User: The target is a branched-chain alpha-keto acid dehydrogenase from Sporomusaceae, possibly just one domain of it.

Target sequence: MGYLFVYGTLMRGCSNHSILEPYILSLRSAAVQGQIWYLPEGYPMLFAGNSQVYGELVQCCDEQEALSQLDELEEYYGHGHDNNFYERTLALATDLAGLTYNAWVYQCPADKEAVMKAQGILISSGDWRKFSTEFCK

Starting minibinder: QSALERISKLAKDPNFSALDLSEILRIILESEDIDPEEVAKLMVGSILDRMAKRLKRAAEQNPKLKKYIEAFEELGEFLN

The predicted pose of the binder on its target:
């Protein structure tokens, strides 16, 4: 069993949350260090940065199957693969109680940050739910 | 250059990547008069499938893209 950190369309009430529903053991608010940017595709991407990104920490049953579904959604083909749209890595997530967890997160591949930022819009609040009021309920 | 010529150039690049999918999507979104079938015909092999996947997810936010999904799925069925 393991942890995921989600900050965009996979969050509760957002358009892709149903992909995670079969695998959720627990879900609670959390944050990671970084930045999120709104992409032309209409969904966010996590980048390196010194700000807070607000999202949800998800404890999963059947972690490998959950990651297989998310890898498909996020177009992740393996660590460092040239065709990756998102990279999957471990990040330190902090819950509201201040407890920290190593959680899987999908983020911009390091070698593509400049190009992707040039096409996107910084979500300065670090909060997709606040930014995307139309697409998250 | 026309939108179709720009897309054709990207799709024919031997170093085609996930960034080229994003650029094609951007050209589609900024253009008014592209025939979705003509765009689909420019996509061959795995590029067709990869672009269809990206379109399906992006269409959640951009309804204009739904007619592109239809064109890509029809072409995928015809070629299979």
């Amino acid at each position: 069993m393991g942890y995921l950190f989600v900050y965009g369309t996979l969050m509760r009430g957002c358009s892709n949350h149903s992909i995670l529903e079969p695998y959720i053991l627990s879900l609670r608010s959390a944050a990671v260090q970084g930045q999120i940017w709104y992409l032309p595709e209409g969904y966010p991407m996590l980048f390196a940065g010194n700000s807070q990104v607000y999202g949800e920490l998800v404890q999963c049953c059947d972690e490998q199957e959950a990651l297989s579904q998310l890898d498909e959604l996020e177009e992740y083909y393996g660590h460092g693969h040239d065709n990756n749209f998102y990279e999957r890595t471990l990040a330190l997530a902090t819950d509201l109680a201040g407890l920290t967890y190593n959680a899987w997160v999908y983020q911009c591949p390091a070698d593509k940050e400049a190009v992707m930022k040039a096409q996107g819009i910084l979500i300065s609040s670090g909060d997709w739910r606040k930014f995307s009021t139309e697409f998250c309920k | 250059q026309s939108a179709l010529e720009r897309i054709s150039k990207l799709a024919k690049d031997p170093n085609f990547s996930a960034l080229d999918l994003s650029e094609i999507l951007r050209i589609i979104l900024e253009s008014e008069d592209i025939d979705p079938e003509e765009v689909a015909k420019l996509m061959v092999g795995s590029i067709l499938d990869r672009m269809a996947k990206r379109l399906k997810r992006a269409a959640e936010q951009n309804p204009k893209l739904k007619k592109y999904i239809e064109a890509f799925e029809e072409l995928g069925e015809f070629l299979n």

Expert: All structures and binding effects here are computed predictions, not experimental observations.

User: What does Leu25Asp + Lys53Tyr do to the binder? Leu25, in helix 2, rests against target Glu41, and Lys53, in helix 4, forms a salt bridge with target Glu72.

Expert: The variant is predicted to bind much worse than the starting design, which remains the incumbent. It has no reliable placement on the target. Aspartate may repel Glu41, and tyrosine cannot keep the salt bridge, so either could be responsible.

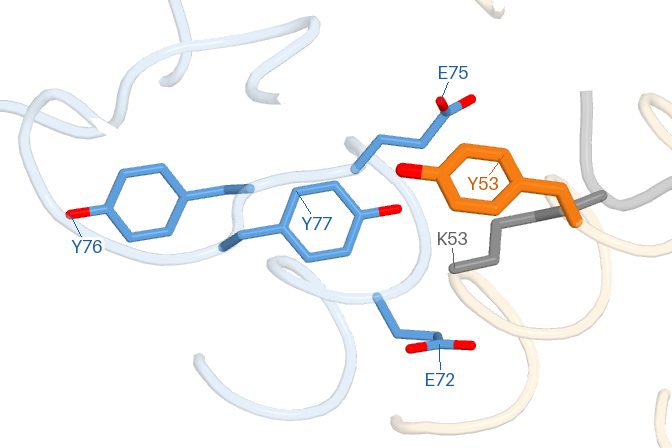
Lys53Tyr near target Glu72 and Tyr77, overlaid on the earlier design's pose, with the old side chain gray, the new one orange and target residues blue. Each close-up shows one of several predicted models, with close polar atoms joined by dashes; only those that persist from model to model count as bonds in the text.

User: What about Ala58Ile + Gln61Arg in helix 4? Ala58 touches target Glu41, while Gln61 lies against target Gly42 and Phe135.

Expert: Predicted binding is far weaker, and the pose is uncertain. Both replacements are larger and might crowd this target loop, but the pair cannot show which matters.

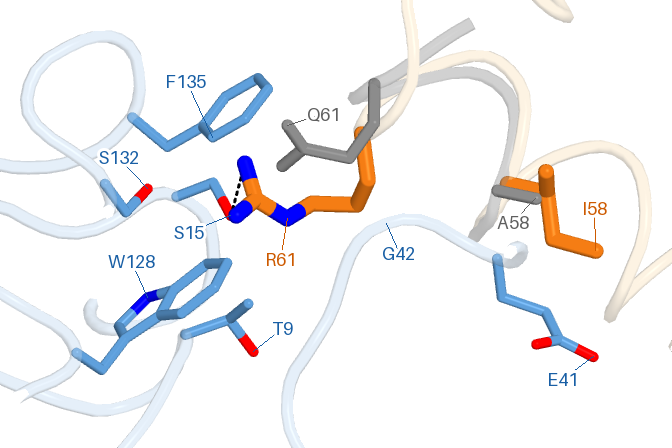
Ala58Ile and Gln61Arg beside target Glu41, Gly42 and Phe135.

User: And Ser17Asn + Arg54Met? Ser17, in a loop, grazes target Asn83. Arg54, in helix 4, forms salt bridges with target Glu41 and Glu75 and leans on Phe85.

Expert: This is also predicted to bind much worse, with no dependable pose. Methionine keeps a long side chain but loses the charge that suits those glutamates. That is the likelier cause, though it is not isolated.

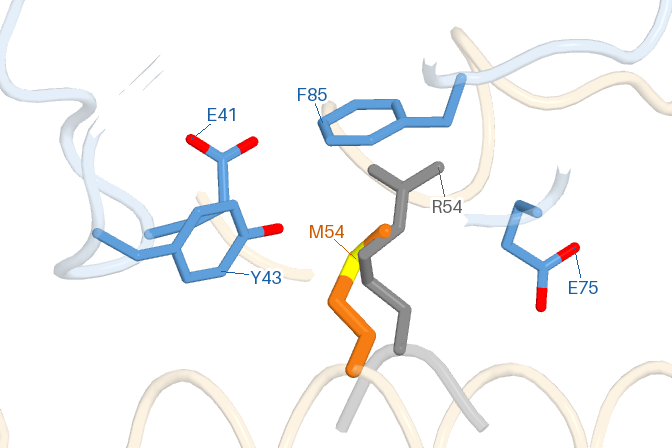
Arg54Met among target Glu41, Glu75 and Phe85.

User: How does Leu29Lys + Arg50Gln fare? Leu29, in helix 2, only brushes target Pro40, and Arg50, in helix 4, touches and hydrogen-bonds to target Asn83.

Expert: Predicted binding drops sharply, and the binder's position becomes unclear. Glutamine may be too short to reach Asn83, and lysine may be a poor neighbour for a nonpolar proline ring.

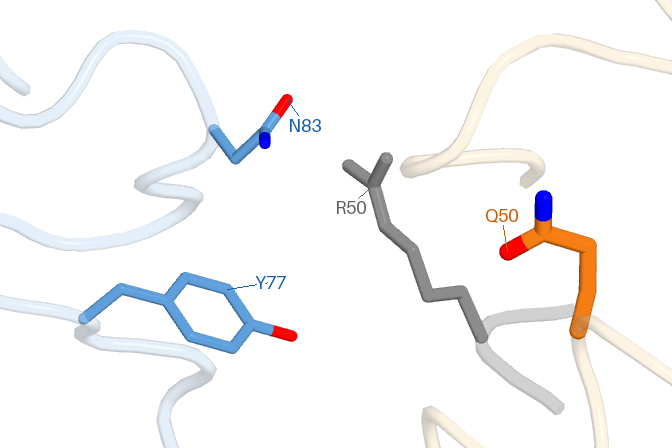
Arg50Gln near target Tyr77 and Asn83, overlaid on the earlier design's pose.

User: What does Gln61Arg do alone, where glutamine meets target Gly42 and Phe135?

Expert: It is predicted to bind far worse, again without a trustworthy pose. A long, positive side chain apparently fits this spot badly. It could account for the earlier result with Ala58Ile, leaving the isoleucine's effect unknown.

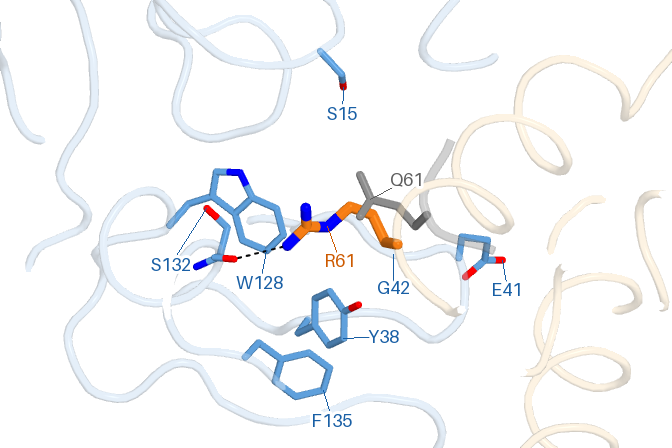
Gln61Arg near target Ser15, Gly42 and Phe135.

User: Consider Arg54Met + Ala58Tyr. Both original residues touch target Glu41, and the arginine also reaches Glu75 and Phe85.

Expert: Predicted binding is much weaker, with no settled arrangement. The variant removes the arginine's salt bridges and puts a large ring where a methyl group sat. Either could disturb the fit around Glu41.

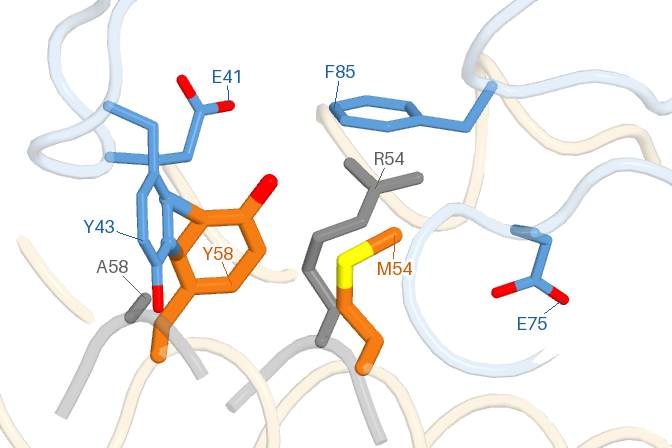
Arg54Met and Ala58Tyr around target Glu41, Glu75 and Phe85.

User: What happens with Arg57Trp + Gln61Met? Arg57, in helix 4, forms a salt bridge with target Glu74, hydrogen-bonds to Thr9 and the Leu73 backbone, and lies against Tyr43 and Leu73. Gln61 touches target Gly42 and Phe135.

Expert: The variant is predicted to bind worse, though the drop is smaller than the earlier ones. Its pose is doubtful. These large, mostly nonpolar side chains might offer some packing, but neither replaces the arginine's charge.

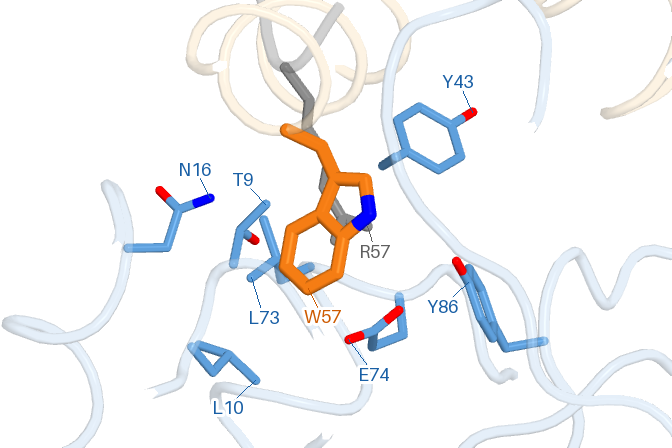
Arg57Trp near target Thr9, Tyr43, Leu73 and Glu74.

User: And Arg57Leu alone, at that same site between target Thr9, Tyr43, Leu73 and Glu74?

Expert: Predicted binding is far weaker, and no pose is convincing. Leucine can neither hydrogen-bond through its side chain nor pair with Glu74, which suggests that nonpolar contact is not enough here.

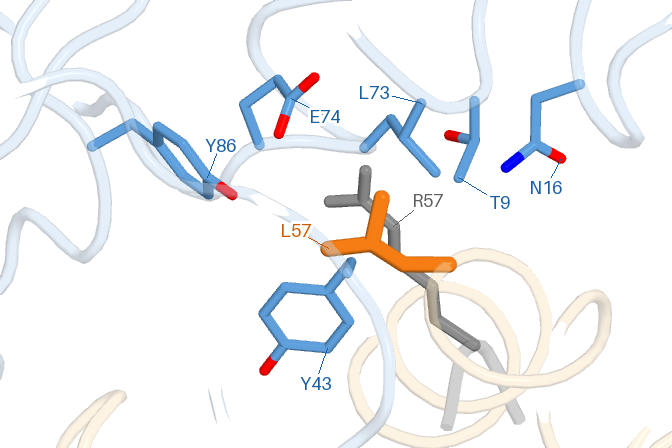
Arg57Leu near target Thr9, Tyr43, Leu73 and Glu74.

User: What about Arg50Tyr + Arg57Lys? Arg50 bonds to target Asn83, and Arg57 links target Thr9, Leu73 and Glu74.

Expert: This pair is predicted to bind much worse, leaving the placement unresolved. Lysine keeps the charge but lacks arginine's flat guanidinium group, which can donate hydrogen bonds in several directions. That may matter, although Arg50Tyr could also explain the loss.

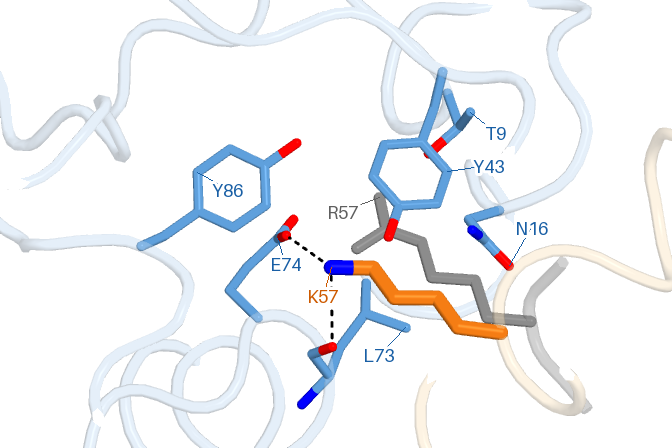
Arg57Lys near target Thr9, Leu73 and Glu74.

User: How does Gln61Glu do, replacing the amide beside target Gly42 and Phe135?

Expert: It is predicted to bind better and becomes the incumbent. Glu61 keeps the Gly42 contact, leaves Phe135 and hydrogen-bonds to target Ser15, while binder Glu60 loses its own bond to that serine. Elsewhere, binder Arg26 gains contact with target Pro40, Lys53 bonds to the target's Glu72 backbone, and Arg50 stops resting on target Asn83. A carboxylate is a good acceptor for a serine hydroxyl, which may explain why glutamate suits a site where arginine does not.

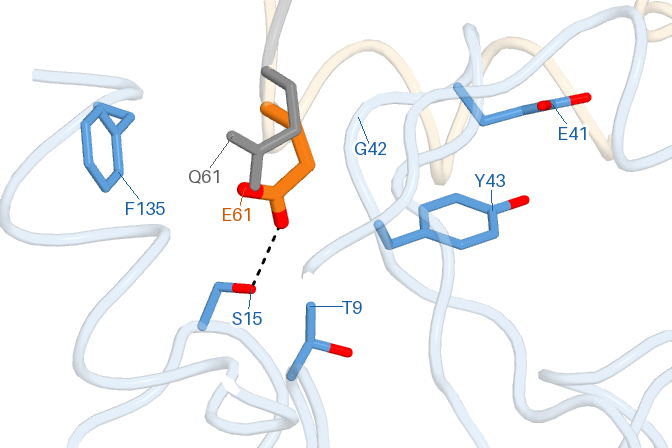
Gln61Glu near target Thr9, Ser15, Gly42 and Tyr43.

User: With Glu61 in place, what does Leu25Ile + Ala58Ser do? Both original residues sit against target Glu41.

Expert: Predicted binding is much weaker than the incumbent's, with no reliable pose. The changes are modest, but isoleucine branches close to the backbone and serine adds a polar group. The fit at Glu41 may be sensitive to either.

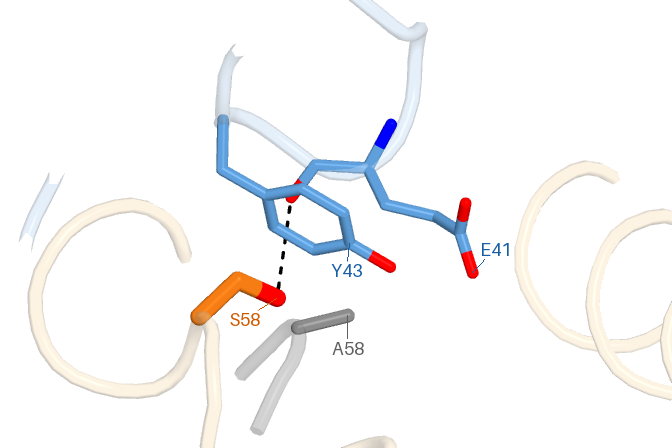
Ala58Ser beside target Glu41 and Tyr43.

User: And Glu37Lys + Ile69Leu, in helices 3 and 5? Neither original residue makes steady contact with the target.

Expert: The variant is predicted to bind better, so both mutations carry forward. Neither new residue engages the target steadily. Binder Leu29 now rests on target Pro40, Lys53 trades its hydrogen bond with the target's Glu72 backbone for one with Tyr77, and Glu60 loses a bond to target Asn16. These shifts do not clearly explain the gain, which may come indirectly through the binder's fold or overall charge.

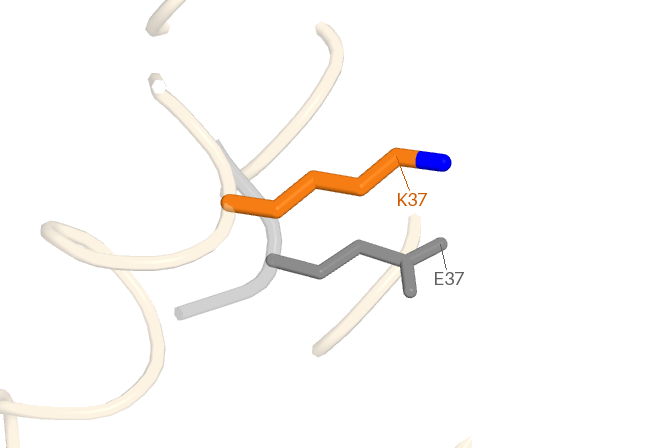
Glu37Lys, with no target residue close enough to be drawn.

User: What does Ala58Ser do by itself, where alanine's methyl group meets target Glu41?

Expert: Predicted binding is far weaker, and the pose is uncertain. Even an added hydroxyl seems unwelcome. A snug site with no room beyond a methyl group would fit this result and those involving isoleucine and tyrosine. All three also favor helices less than alanine does.

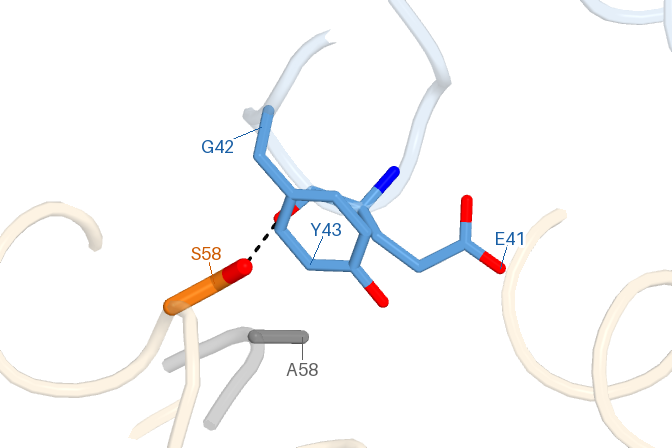
Ala58Ser beside target Glu41, Gly42 and Tyr43.

User: What if Leu25Ile + Ala58Ser, both at contacts with target Glu41, go into the current incumbent?

Expert: Again the pair is predicted to bind much worse, without a clear placement. Since serine alone causes a large drop, this says little about isoleucine at position 25.

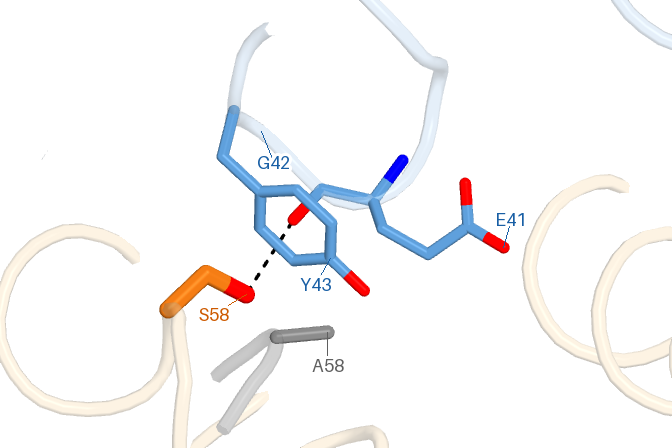
Ala58Ser near target Glu41, Gly42 and Tyr43.

User: How about Arg54Met + Asn62Tyr? Arg54 bridges target Glu41 and Glu75, and Asn62, in the loop after helix 4, lightly touches target Pro40.

Expert: Predicted binding falls steeply, and no dependable pose emerges. Arg54Met has now done badly with three different partners. That points to the lost salt bridges, although the mutation is never tested alone.

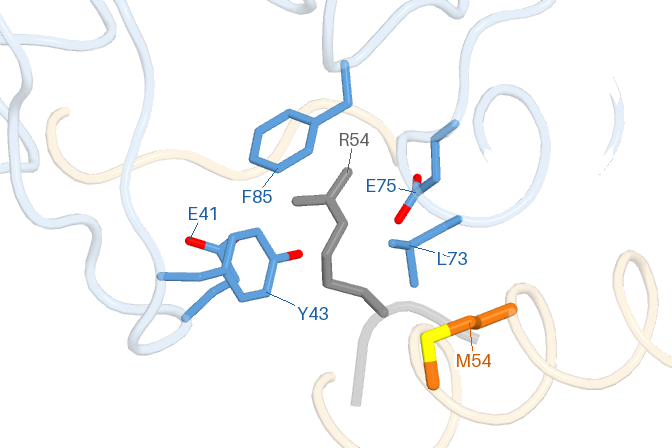
Arg54Met near target Glu41, Glu75 and Phe85, overlaid on the earlier design's pose.

User: What does Leu48Phe + Glu60Gln do in helix 4? Leu48 has no lasting target contact, and Glu60 just skims target Asn16.

Expert: Predicted binding is stronger, making this the new incumbent. Phe48 has no steady contact either, and Gln60 still only skims Asn16, so the contacts offer no explanation. Better internal packing or one less negative charge facing an acidic target could help, but neither mutation can be credited separately.

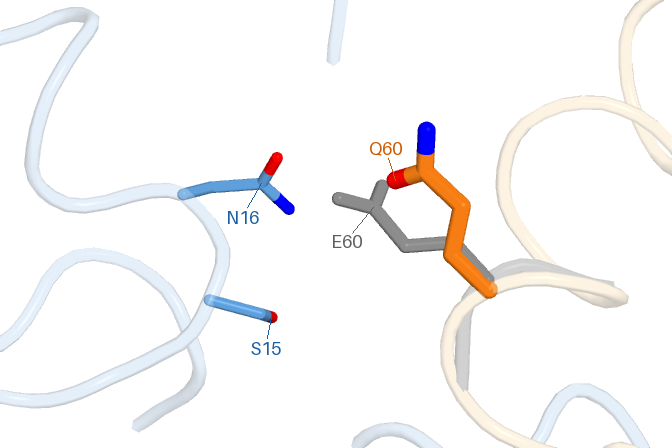
Glu60Gln near target Ser15 and Asn16.

User: And Arg57Leu in this background? The arginine still bonds to target Thr9, Leu73 and Glu74 and lies against Tyr43.

Expert: As before, it is predicted to bind far worse, with an unreliable pose. The gains elsewhere apparently cannot replace this polar network.

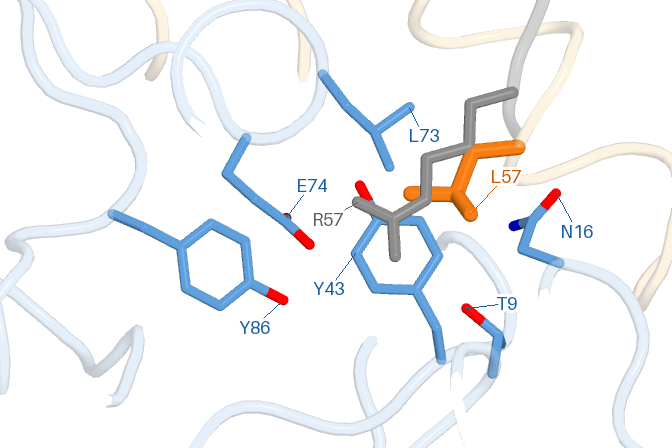
Arg57Leu among target Thr9, Tyr43, Leu73 and Glu74.

User: What about Leu25Arg + Glu61Gln? Leu25 touches target Glu41. Glu61 now nestles against target Thr9, Gly42 and Tyr43 and hydrogen-bonds to Ser15.

Expert: Predicted binding is much weaker, and the placement is in doubt. Restoring glutamine undoes an earlier gain and probably contributes. Arginine could in principle pair with Glu41, but it might instead crowd binder Arg54, which already does so.

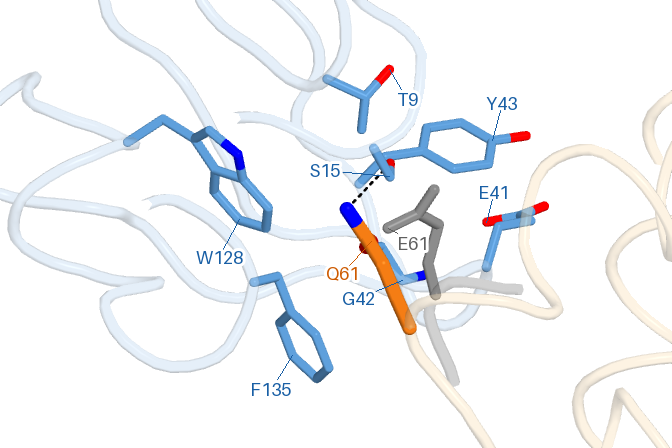
Glu61Gln near target Thr9, Ser15, Gly42 and Tyr43.

User: How does Ser22Pro + Arg50Glu fare? Ser22, in helix 2, hydrogen-bonds to target Glu41. Arg50 now forms a salt bridge with target Glu75, touches Asn83 and bonds to its backbone.

Expert: The variant is predicted to bind far worse, with no credible pose. Proline removes the hydroxyl and may distort the helix, while glutamate would face a like charge at Glu75. Either could be enough.

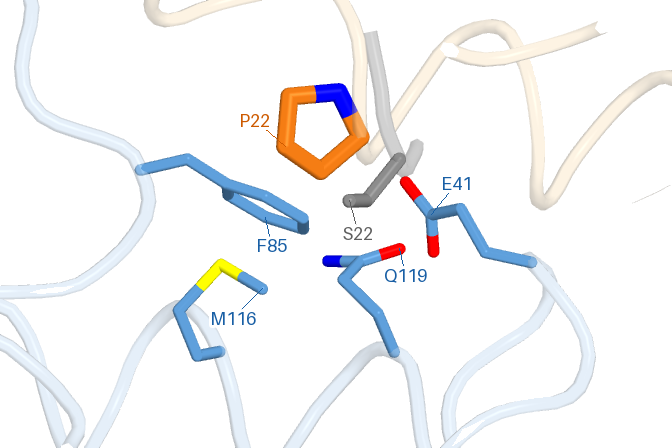
Ser22Pro near target Glu41 and Phe85, overlaid on the earlier design's pose.

User: Which design is best overall?

Expert: The incumbent carrying Glu37Lys + Leu48Phe + Glu60Gln + Gln61Glu + Ile69Leu. It is predicted to bind far better than the starting design, and its modelled interface is well defined.

Its sequence: QSALERISKLAKDPNFSALDLSEILRIILESEDIDPKEVAKLMVGSIFDRMAKRLKRAAQENPKLKKYLEAFEELGEFLN

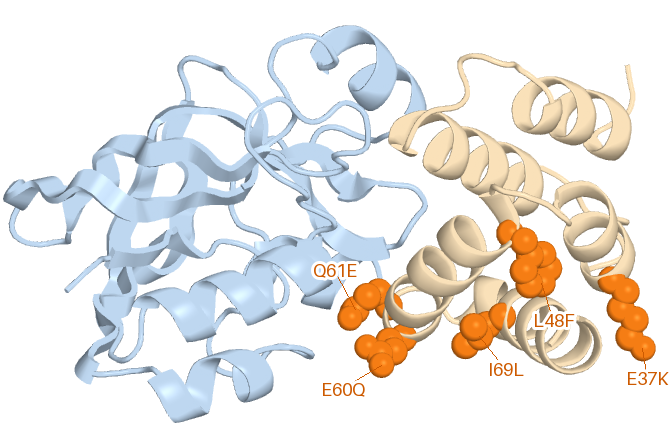
The whole final complex, with the target pale blue, the binder pale orange and side chains that differ from the start as orange spheres.

User: What does this target want from a binder?

Expert: The predictions favor a helix presenting positive side chains to the target's glutamates. Binder Arg57 has the clearest support, pairing with Glu74 while hydrogen-bonding to Thr9 and the Leu73 backbone. Arg54 spans Glu41 and Glu75, Arg50 reaches Glu75 and Asn83, and Lys53 pairs with Glu72, though those three are only changed alongside other mutations. Further along that helix, the predictions favor a small alanine at 58 against Glu41 and a glutamate at 61 to accept a hydrogen bond from Ser15.

Helix 2 supplies the rest of the main surface. Binder Ser22 and Leu25 meet target Glu41, Arg26 and Leu29 cover Pro40, and Glu23 and Arg26 reach Gln119. Ala18 rests on target Phe85, and Leu19 on Lys112, Val115 and Met116. The importance of these contacts is less well established.

The clearest things to avoid are leucine at 57, serine at 58 and arginine at 61, each predicted to weaken binding greatly by itself. Paired mutations also argue against removing the other positive charges on that face of helix 4, replacing Leu25 or putting proline at 22. Positions with little or no target contact are worth exploring, since two such pairs strengthen predicted binding while leaving the main salt bridges intact.